# Changing a nanobody against the UPF0235 protein DCMF_09315

The target is DCMF_09315, a UPF0235 family protein from Peptococcaceae.

Target sequence: MIDLVDKGNRIAFKVKVQPRASKSEIAGIIGDAVKLRITSPPVDGAANEAVIRFFADLFRKPAKDIAIISGLLSRNKIVEISGLSLSEAKKAFQIE

Starting nanobody: EVQLVESGGGLVQAGGSLRLSCVASGISISHDTMAWYRQPPGNERDWVATIIDDVAFYADSVKGRFTVSRDNAKNTLYLQMNSLEPEDTATYYCWDYDYDIWGQGTLVTVSS

A model of the two together, with the target as the first chain:
Amino acid sequence: MIDLVDKGNRIAFKVKVQPRASKSEIAGIIGDAVKLRITSPPVDGAANEAVIRFFADLFRKPAKDIAIISGLLSRNKIVEISGLSLSEAKKAFQIE
Amino acid sequence: EVQLVESGGGLVQAGGSLRLSCVASGISISHDTMAWYRQPPGNERDWVATIIDDVAFYADSVKGRFTVSRDNAKNTLYLQMNSLEPEDTATYYCWDYDYDIWGQGTLVTVSS
Repeated sequence: MIDLVDKGNRIAFKVKVQPRASKSEIAGIIGDAVKLRITSPPVDGAANEAVIRFFADLFRKPAKDIAIISGLLSRNKIVEISGLSLSEAKKAFQIE
Repeated sequence: EVQLVESGGGLVQAGGSLRLSCVASGISISHDTMAWYRQPPGNERDWVATIIDDVAFYADSVKGRFTVSRDNAKNTLYLQMNSLEPEDTATYYCWDYDYDIWGQGTLVTVSS
């Protein structure tokens, strides 16, 4: 079961990252996390930049609105997005 | 002075349990995003768990075995560690994301 934490003007959630994929995409929900495939190499800095760019593009937000607040060196990351509504997040992740 | 002080570490046998505490002073942690990290000997600091309001998130390696909680009246963050494995051996650190401050760490050693 995925948890989306709504702090009013910010949404936080867990992401499980799979690097070196053929394309960047949300690959559904796995357990408590959004599974995210990214094309970058598995180097932690490159992976973090790719995660931020992916969500910035997905939600049409500047990169500064996307933060990785936990798990910077981990495949399991907590991502926080400013200015995102709960309904927008649920729609993007195909959660009803 | 603002500080986080971890305690509760020690030597425990595999399969055992330990409860870590992180007592905050000089700030209130009741509304803060707080986390536990660990640094195994000779390795980089790894994320363990994060609590945002009342919702806890865990690294896959500890999910189901570890529980983070906080007691706002005591201004304290806890990490309950069950079914400990030798791979859990590390110095455990408390972190307040909102103030970007770390504790000094408490050593947990899990013997086989």

The site spans strands and neighbouring loops, where the target's hydrophobic Val5, Phe13, Ile69 and Ile78 lie among charged residues such as Lys7, Lys14 and Lys16. The nanobody meets it through its framework and two variable loops, CDR2 and CDR3. Numbering is sequential along each chain, and every change is in the nanobody.

All structures and outcomes here come from computation: they are plausible, but untested by experiment.

## Ile52Leu

Problem: What happens when Ile52, in CDR2, becomes its isomer leucine?

Solution: The variant ranks lower. Ile52 rests against the target's Lys7 and Ile69, whereas the leucine version finds no reliable placement. Equal size evidently does not guarantee equal fit.

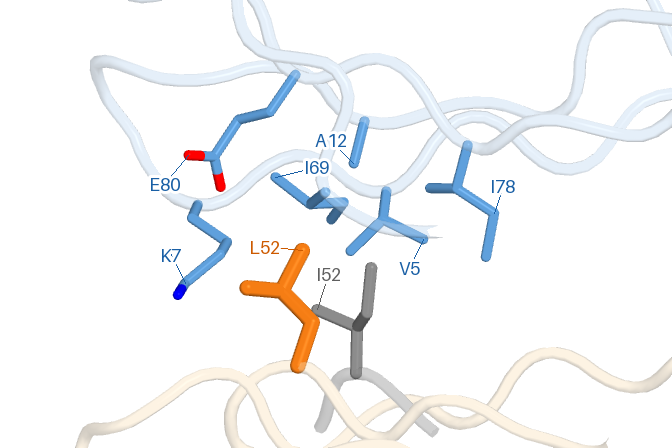
Ile52Leu near the target's Lys7 and Ile69, with the old side chain gray, the new one orange and target residues blue. Only one of the repeated predictions is pictured each time, with dashes for its possible hydrogen bonds; only those that persist from model to model count as bonds in the text.

## Val55Tyr + Tyr58Leu

Problem: How does CDR2 take gaining a ring at 55 and losing one at 58?

Solution: The pair is predicted to diminish binding. Val55 touches the target's Asp3 and Val5, and the backbone of Tyr58 hydrogen-bonds to its Lys14. The new complex is uncertain, and either change could be responsible.

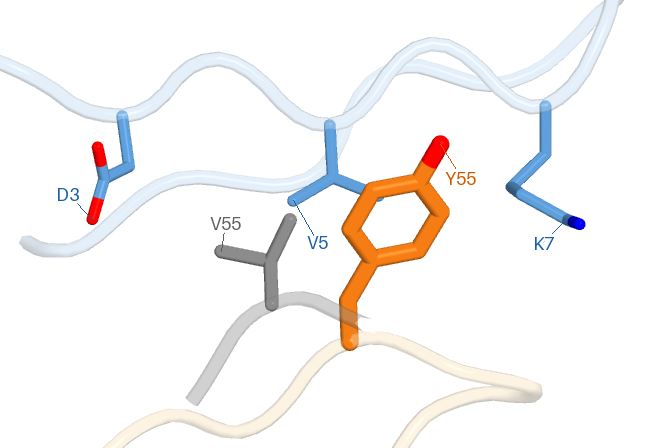
Val55Tyr beside the target's Asp3, Val5 and Lys7.

## Ala59Leu + Tyr97Phe

Problem: What if CDR2's Ala59 grows while CDR3's Tyr97 loses its hydroxyl?

Solution: This is a predicted loss. Ala59 only grazes the target's Lys14 and Asn76, while Tyr97 leans on its Ile69. With no dependable arrangement to inspect, crowding and the missing hydroxyl both remain possible causes.

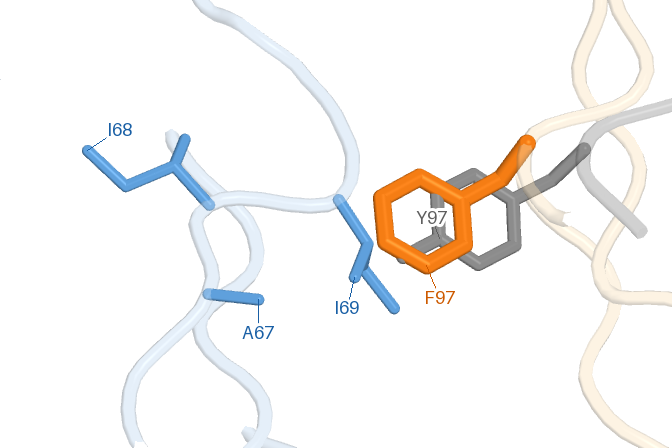
Tyr97Phe with the target's Ala67, Ile68 and Ile69.

## Ile52Tyr

Problem: How does a tyrosine fare at CDR2 position 52?

Solution: The modelled interface improves, and this becomes the running best. Tyr52 keeps the target's Lys7 and Ile69, adds its Val5, Ala12 and Glu80, and hydrogen-bonds to Glu80. A broad ring with a polar tip seems to suit a hydrophobic patch edged by charge. The nanobody's Asp53 also reaches Lys7, while its Phe57 leaves the target's Asp3.

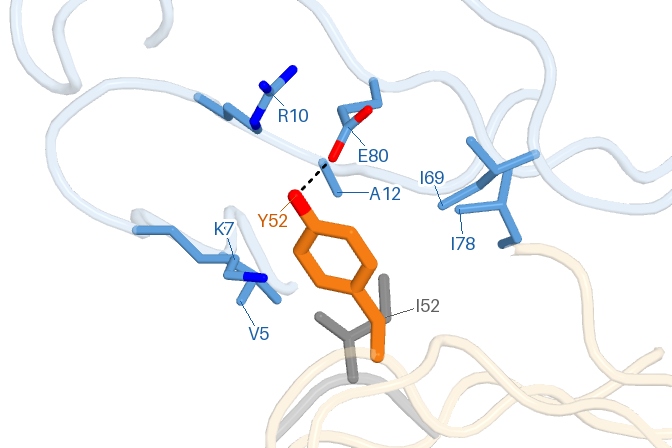
Ile52Tyr among the target's Val5, Lys7, Ala12, Ile69 and Glu80.

## Tyr97Leu

Problem: Can leucine stand in for CDR3's Tyr97?

Solution: The variant ranks far lower. Leucine might seem a natural partner for the target's Ile69, which Tyr97 touches, yet the complex cannot be placed with confidence. Hydrophobicity alone appears insufficient.

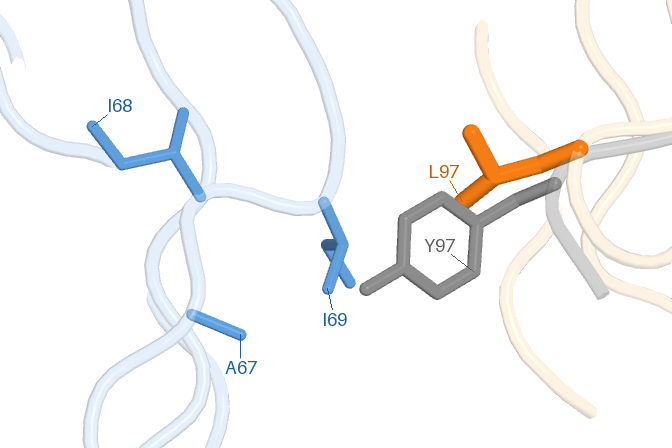
Tyr97Leu near the target's Ala67, Ile68 and Ile69.

## Tyr97Lys

Problem: What about a flexible, charged lysine there?

Solution: Binding is predicted to diminish, though less than with leucine. Lys97 still lies against the target's Ile69, presumably through its long hydrocarbon stem, which may be a poorer packing surface than a ring.

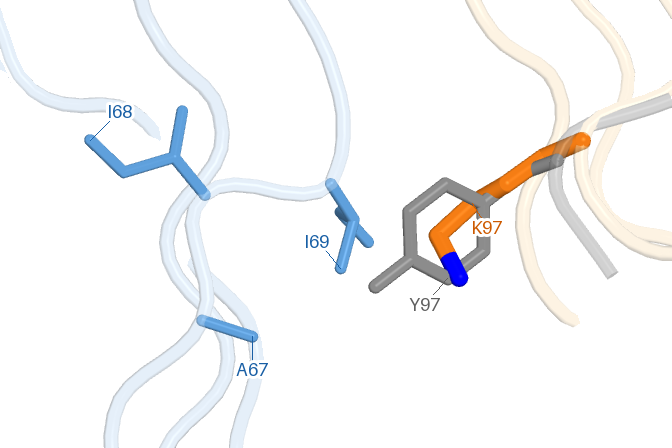
Tyr97Lys alongside the target's Ala67, Ile68 and Ile69.

## Thr50Tyr + Phe57His

Problem: What follows when CDR2 takes a bulkier residue at 50 and a more polar ring at 57?

Solution: The modelled interface deteriorates sharply. Thr50 hydrogen-bonds to the target's Ser70, and Phe57 sits against its Val5, Phe13, Lys14 and Ile78. Both are replaced at once and no trustworthy structure emerges, so the effects cannot be separated.

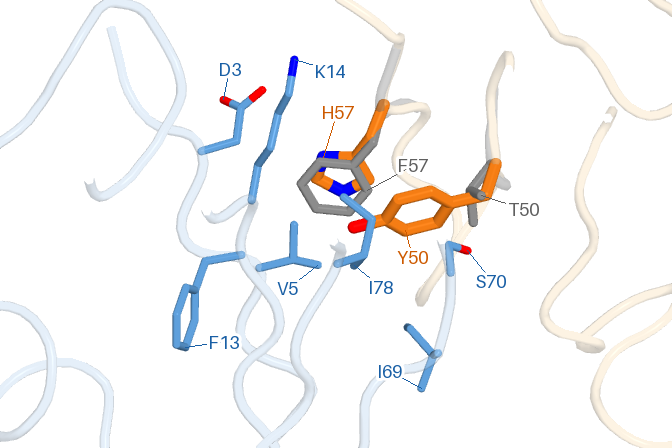
Thr50Tyr + Phe57His laid onto the earlier pose, near the target's Val5, Phe13, Ser70 and Ile78.

## Tyr97Ile

Problem: How does isoleucine, branched close to the backbone, do at CDR3 position 97?

Solution: It brings a large predicted loss. Tyrosine's contact with the target's Ile69 gives way to an unresolved complex. As with leucine, a short, wholly nonpolar side chain seems ill suited here.

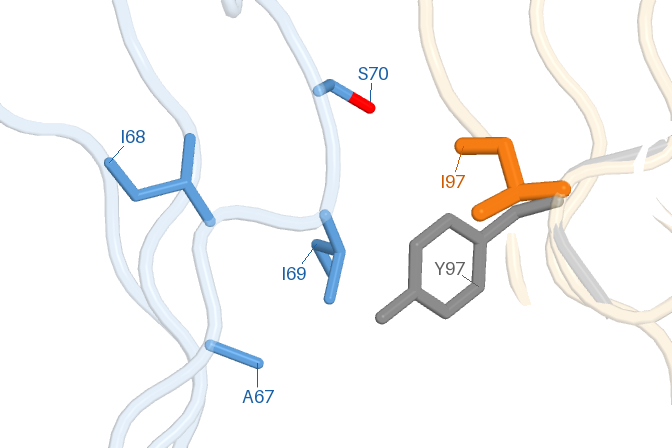
Tyr97Ile superimposed on the earlier pose, by the target's Ile69 and Ser70.

## Phe57Tyr

Problem: How much does one added hydroxyl matter on CDR2's Phe57?

Solution: It is predicted to diminish binding greatly, and the model settles on no clear arrangement. Phenylalanine nestles among the target's Val5, Phe13, Lys14 and Ile78, where a hydroxyl may lack room or a hydrogen-bond partner.

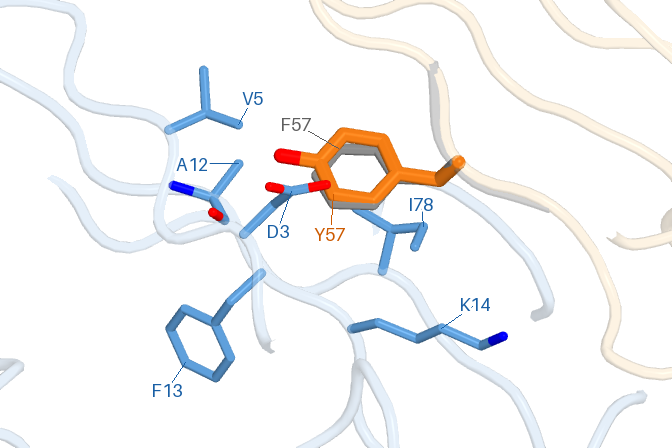
Phe57Tyr overlaid on the earlier pose, amid the target's Val5, Phe13, Lys14 and Ile78.

## Tyr52Phe + Asp53Trp

Problem: What do two adjacent hydrophobic aromatics do in CDR2?

Solution: The variant ranks much lower, and its placement is doubtful. Phenylalanine cannot make Tyr52's hydrogen bond to the target's Glu80, and tryptophan puts great bulk where Asp53 meets the target's Lys7. Either could matter.

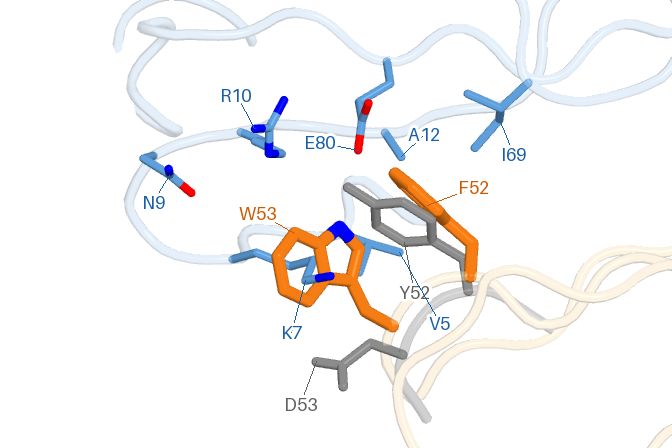
Tyr52Phe + Asp53Trp laid onto the earlier pose, near the target's Lys7, Ile69 and Glu80.

## Tyr52Ile + Asp53Leu

Problem: And if both CDR2 positions become aliphatic?

Solution: The ranking is essentially unchanged, so the running best stays. Ile52 retains the target's Val5 and Lys7 but loses Ala12, Ile69 and Glu80. Leu53 merely brushes the target's Val5, Asp6 and Lys7, and the nanobody's Phe57 regains the target's Asp3. The two changes may offset each other.

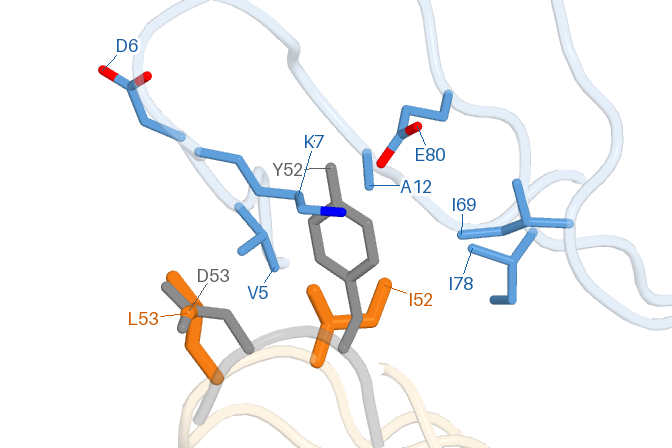
Tyr52Ile + Asp53Leu with the target's Val5, Asp6, Lys7 and Glu80.

## Asp53Leu + Tyr58Ile

Problem: What happens with Tyr52 retained, leucine at 53 and isoleucine further along CDR2?

Solution: The pair is predicted to boost binding, and both changes enter the running best. Leu53 adds the target's Val5 to the Lys7 contact, plausibly extending the hydrophobic packing. Ile58 keeps the backbone hydrogen bond to the target's Lys14, which needs no particular side chain. In the framework, Asp60 now touches the target's Asn76, while Lys63 stops packing against its Asp32. This variant alone cannot divide the credit.

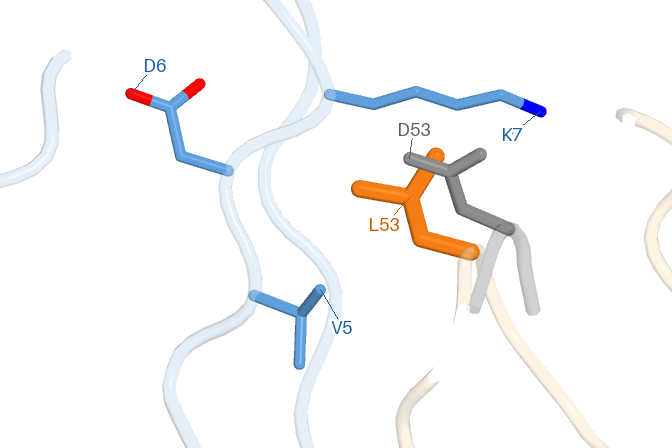
Asp53Leu beside the target's Val5, Asp6 and Lys7.

## Leu53Glu

Problem: How does a negative charge fare at CDR2 position 53 now?

Solution: The modelled interface deteriorates badly. Leucine covers the target's Val5 and Lys7; glutamate might pair with that lysine, but yields no credible complex. Lost hydrophobic contact may contribute, though charge alone is an incomplete explanation, since aspartate was tolerated earlier.

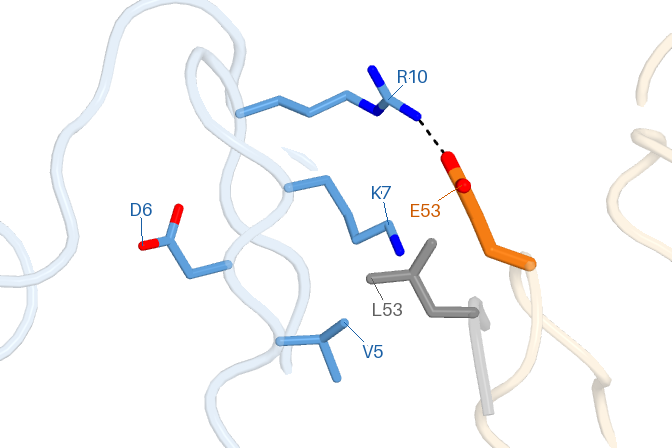
Leu53Glu near the target's Val5, Lys7 and Arg10.

## Tyr52Ile

Problem: What does restoring isoleucine at CDR2 position 52 do on its own?

Solution: A large predicted loss follows. Contacts with the target's Ala12, Ile69 and Glu80 vanish, hydrogen bond included, leaving Val5 and Lys7. Leu53 also loses the target's Lys7, and Phe57 its Ala12, suggesting that tyrosine helps seat the whole loop.

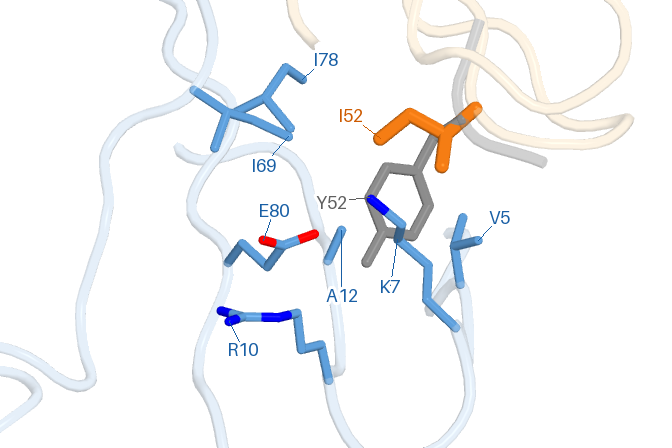
Tyr52Ile among the target's Val5, Lys7, Ala12, Ile69 and Glu80.

## Phe57Arg

Problem: Can arginine take over from CDR2's Phe57?

Solution: This variant ranks far lower and has no well-defined placement. Phe57 now contacts the target's Val5, Ala12, Phe13 and Ile78, and burying a charge in such hydrophobic surroundings is probably costly.

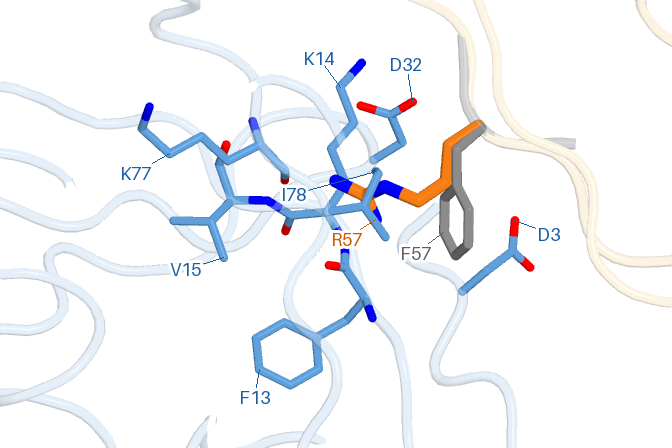
Phe57Arg superimposed on the earlier pose, near the target's Phe13, Lys14, Asp32 and Ile78.

## Leu53Tyr

Problem: What does a tyrosine ring do at CDR2 position 53?

Solution: Predicted binding diminishes steeply. Tyr53 keeps the target's Lys7 but loses its Val5. The nanobody seems to shift: Asp54 gains a salt bridge to Lys7 and Thr50 packs against the target's Ser70, but Asp60 lets go of the target's Asn76 and Lys63 nears its like-charged Lys14.

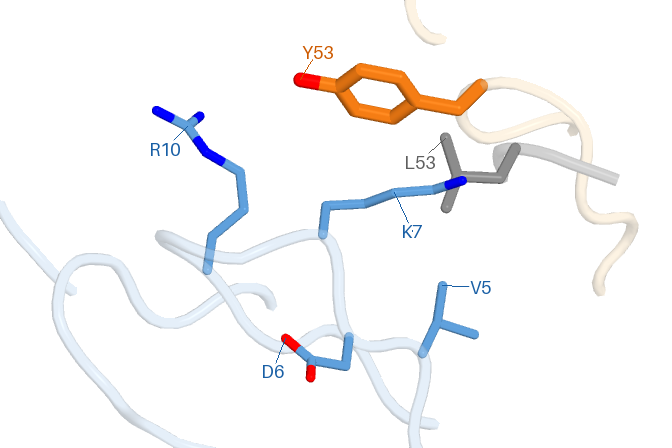
Leu53Tyr beside the target's Val5, Lys7 and Arg10.

## Trp95Gln

Problem: What happens when CDR3's large Trp95 becomes a smaller, polar glutamine?

Solution: The result is a large predicted gain and a new running best. Trp95 only skims the target's Ile69, and Gln95 makes no persistent target contact. The framework's Lys63 packs against the target's Asp32 again, but the contacts hardly explain so large an effect. Removing bulk may let CDR3 settle differently.

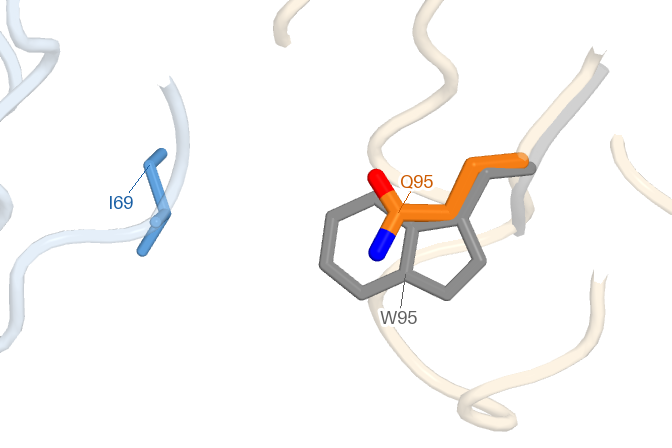
Trp95Gln near the target's Ile69.

## Ile58Tyr

Problem: What if tyrosine returns to CDR2 position 58?

Solution: The variant ranks about level, so Ile58 stays. The backbone hydrogen bond to the target's Lys14 persists. Phe57 trades the target's Ala12 for Asp3, and Asp60 stops packing against its Asn76. This indifference suggests that Leu53 supplied the earlier paired gain.

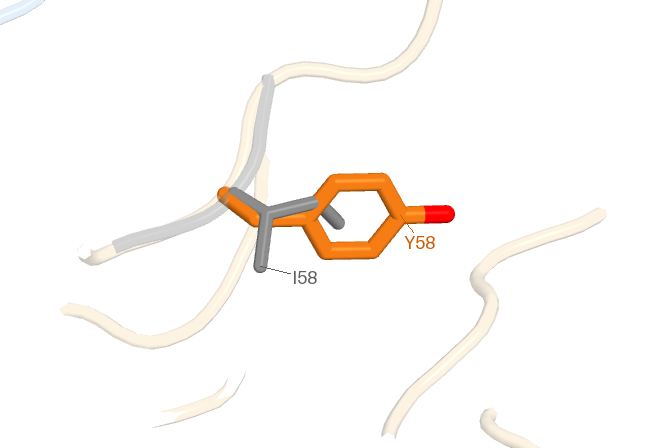
Ile58Tyr, with no target residue close enough to be drawn.

## What this target wants from a binder

The overall best carries Ile52Tyr + Asp53Leu + Tyr58Ile + Trp95Gln. It ranks far higher than the start, and its interface is predicted with confidence.

Final nanobody: EVQLVESGGGLVQAGGSLRLSCVASGISISHDTMAWYRQPPGNERDWVATIYLDVAFIADSVKGRFTVSRDNAKNTLYLQMNSLEPEDTATYYCQDYDYDIWGQGTLVTVSS

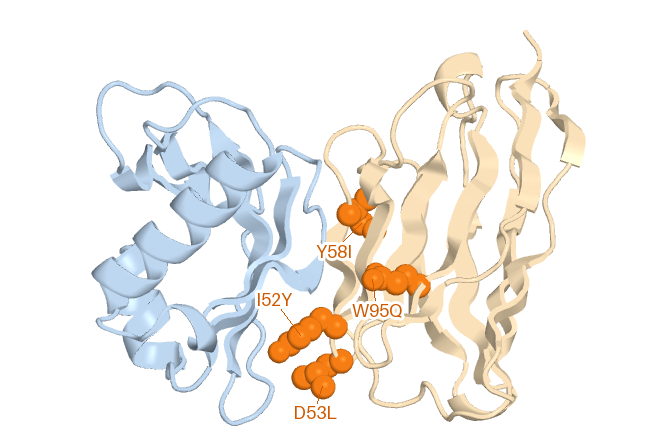
The final complex, with the target pale blue, the nanobody pale orange and the changed side chains as orange spheres.

The predictions favor an interface centred on CDR2: tyrosine at 52, covering hydrophobic surface and hydrogen-bonding to the target's Glu80; leucine at 53, against its Val5 and Lys7; and nonpolar phenylalanine at 57, against its Phe13 and Ile78. Position 58 binds through its backbone in the model and accepts isoleucine or tyrosine. In CDR3, they favor tyrosine at 97 and glutamine over tryptophan at 95.

Supporting contacts, never tested individually, come from Tyr37, Trp47 and Thr50 around the target's Ser70 and Gly71, from Val55 on its Asp3 and Val5, and from salt bridges joining Asp60 to its Lys14 and Lys16, and Lys63 to its Asp32.

The predictions argue against aliphatic residues at 52, glutamate or large rings at 53, polar or charged groups at 57, and leucine, isoleucine or lysine at 97.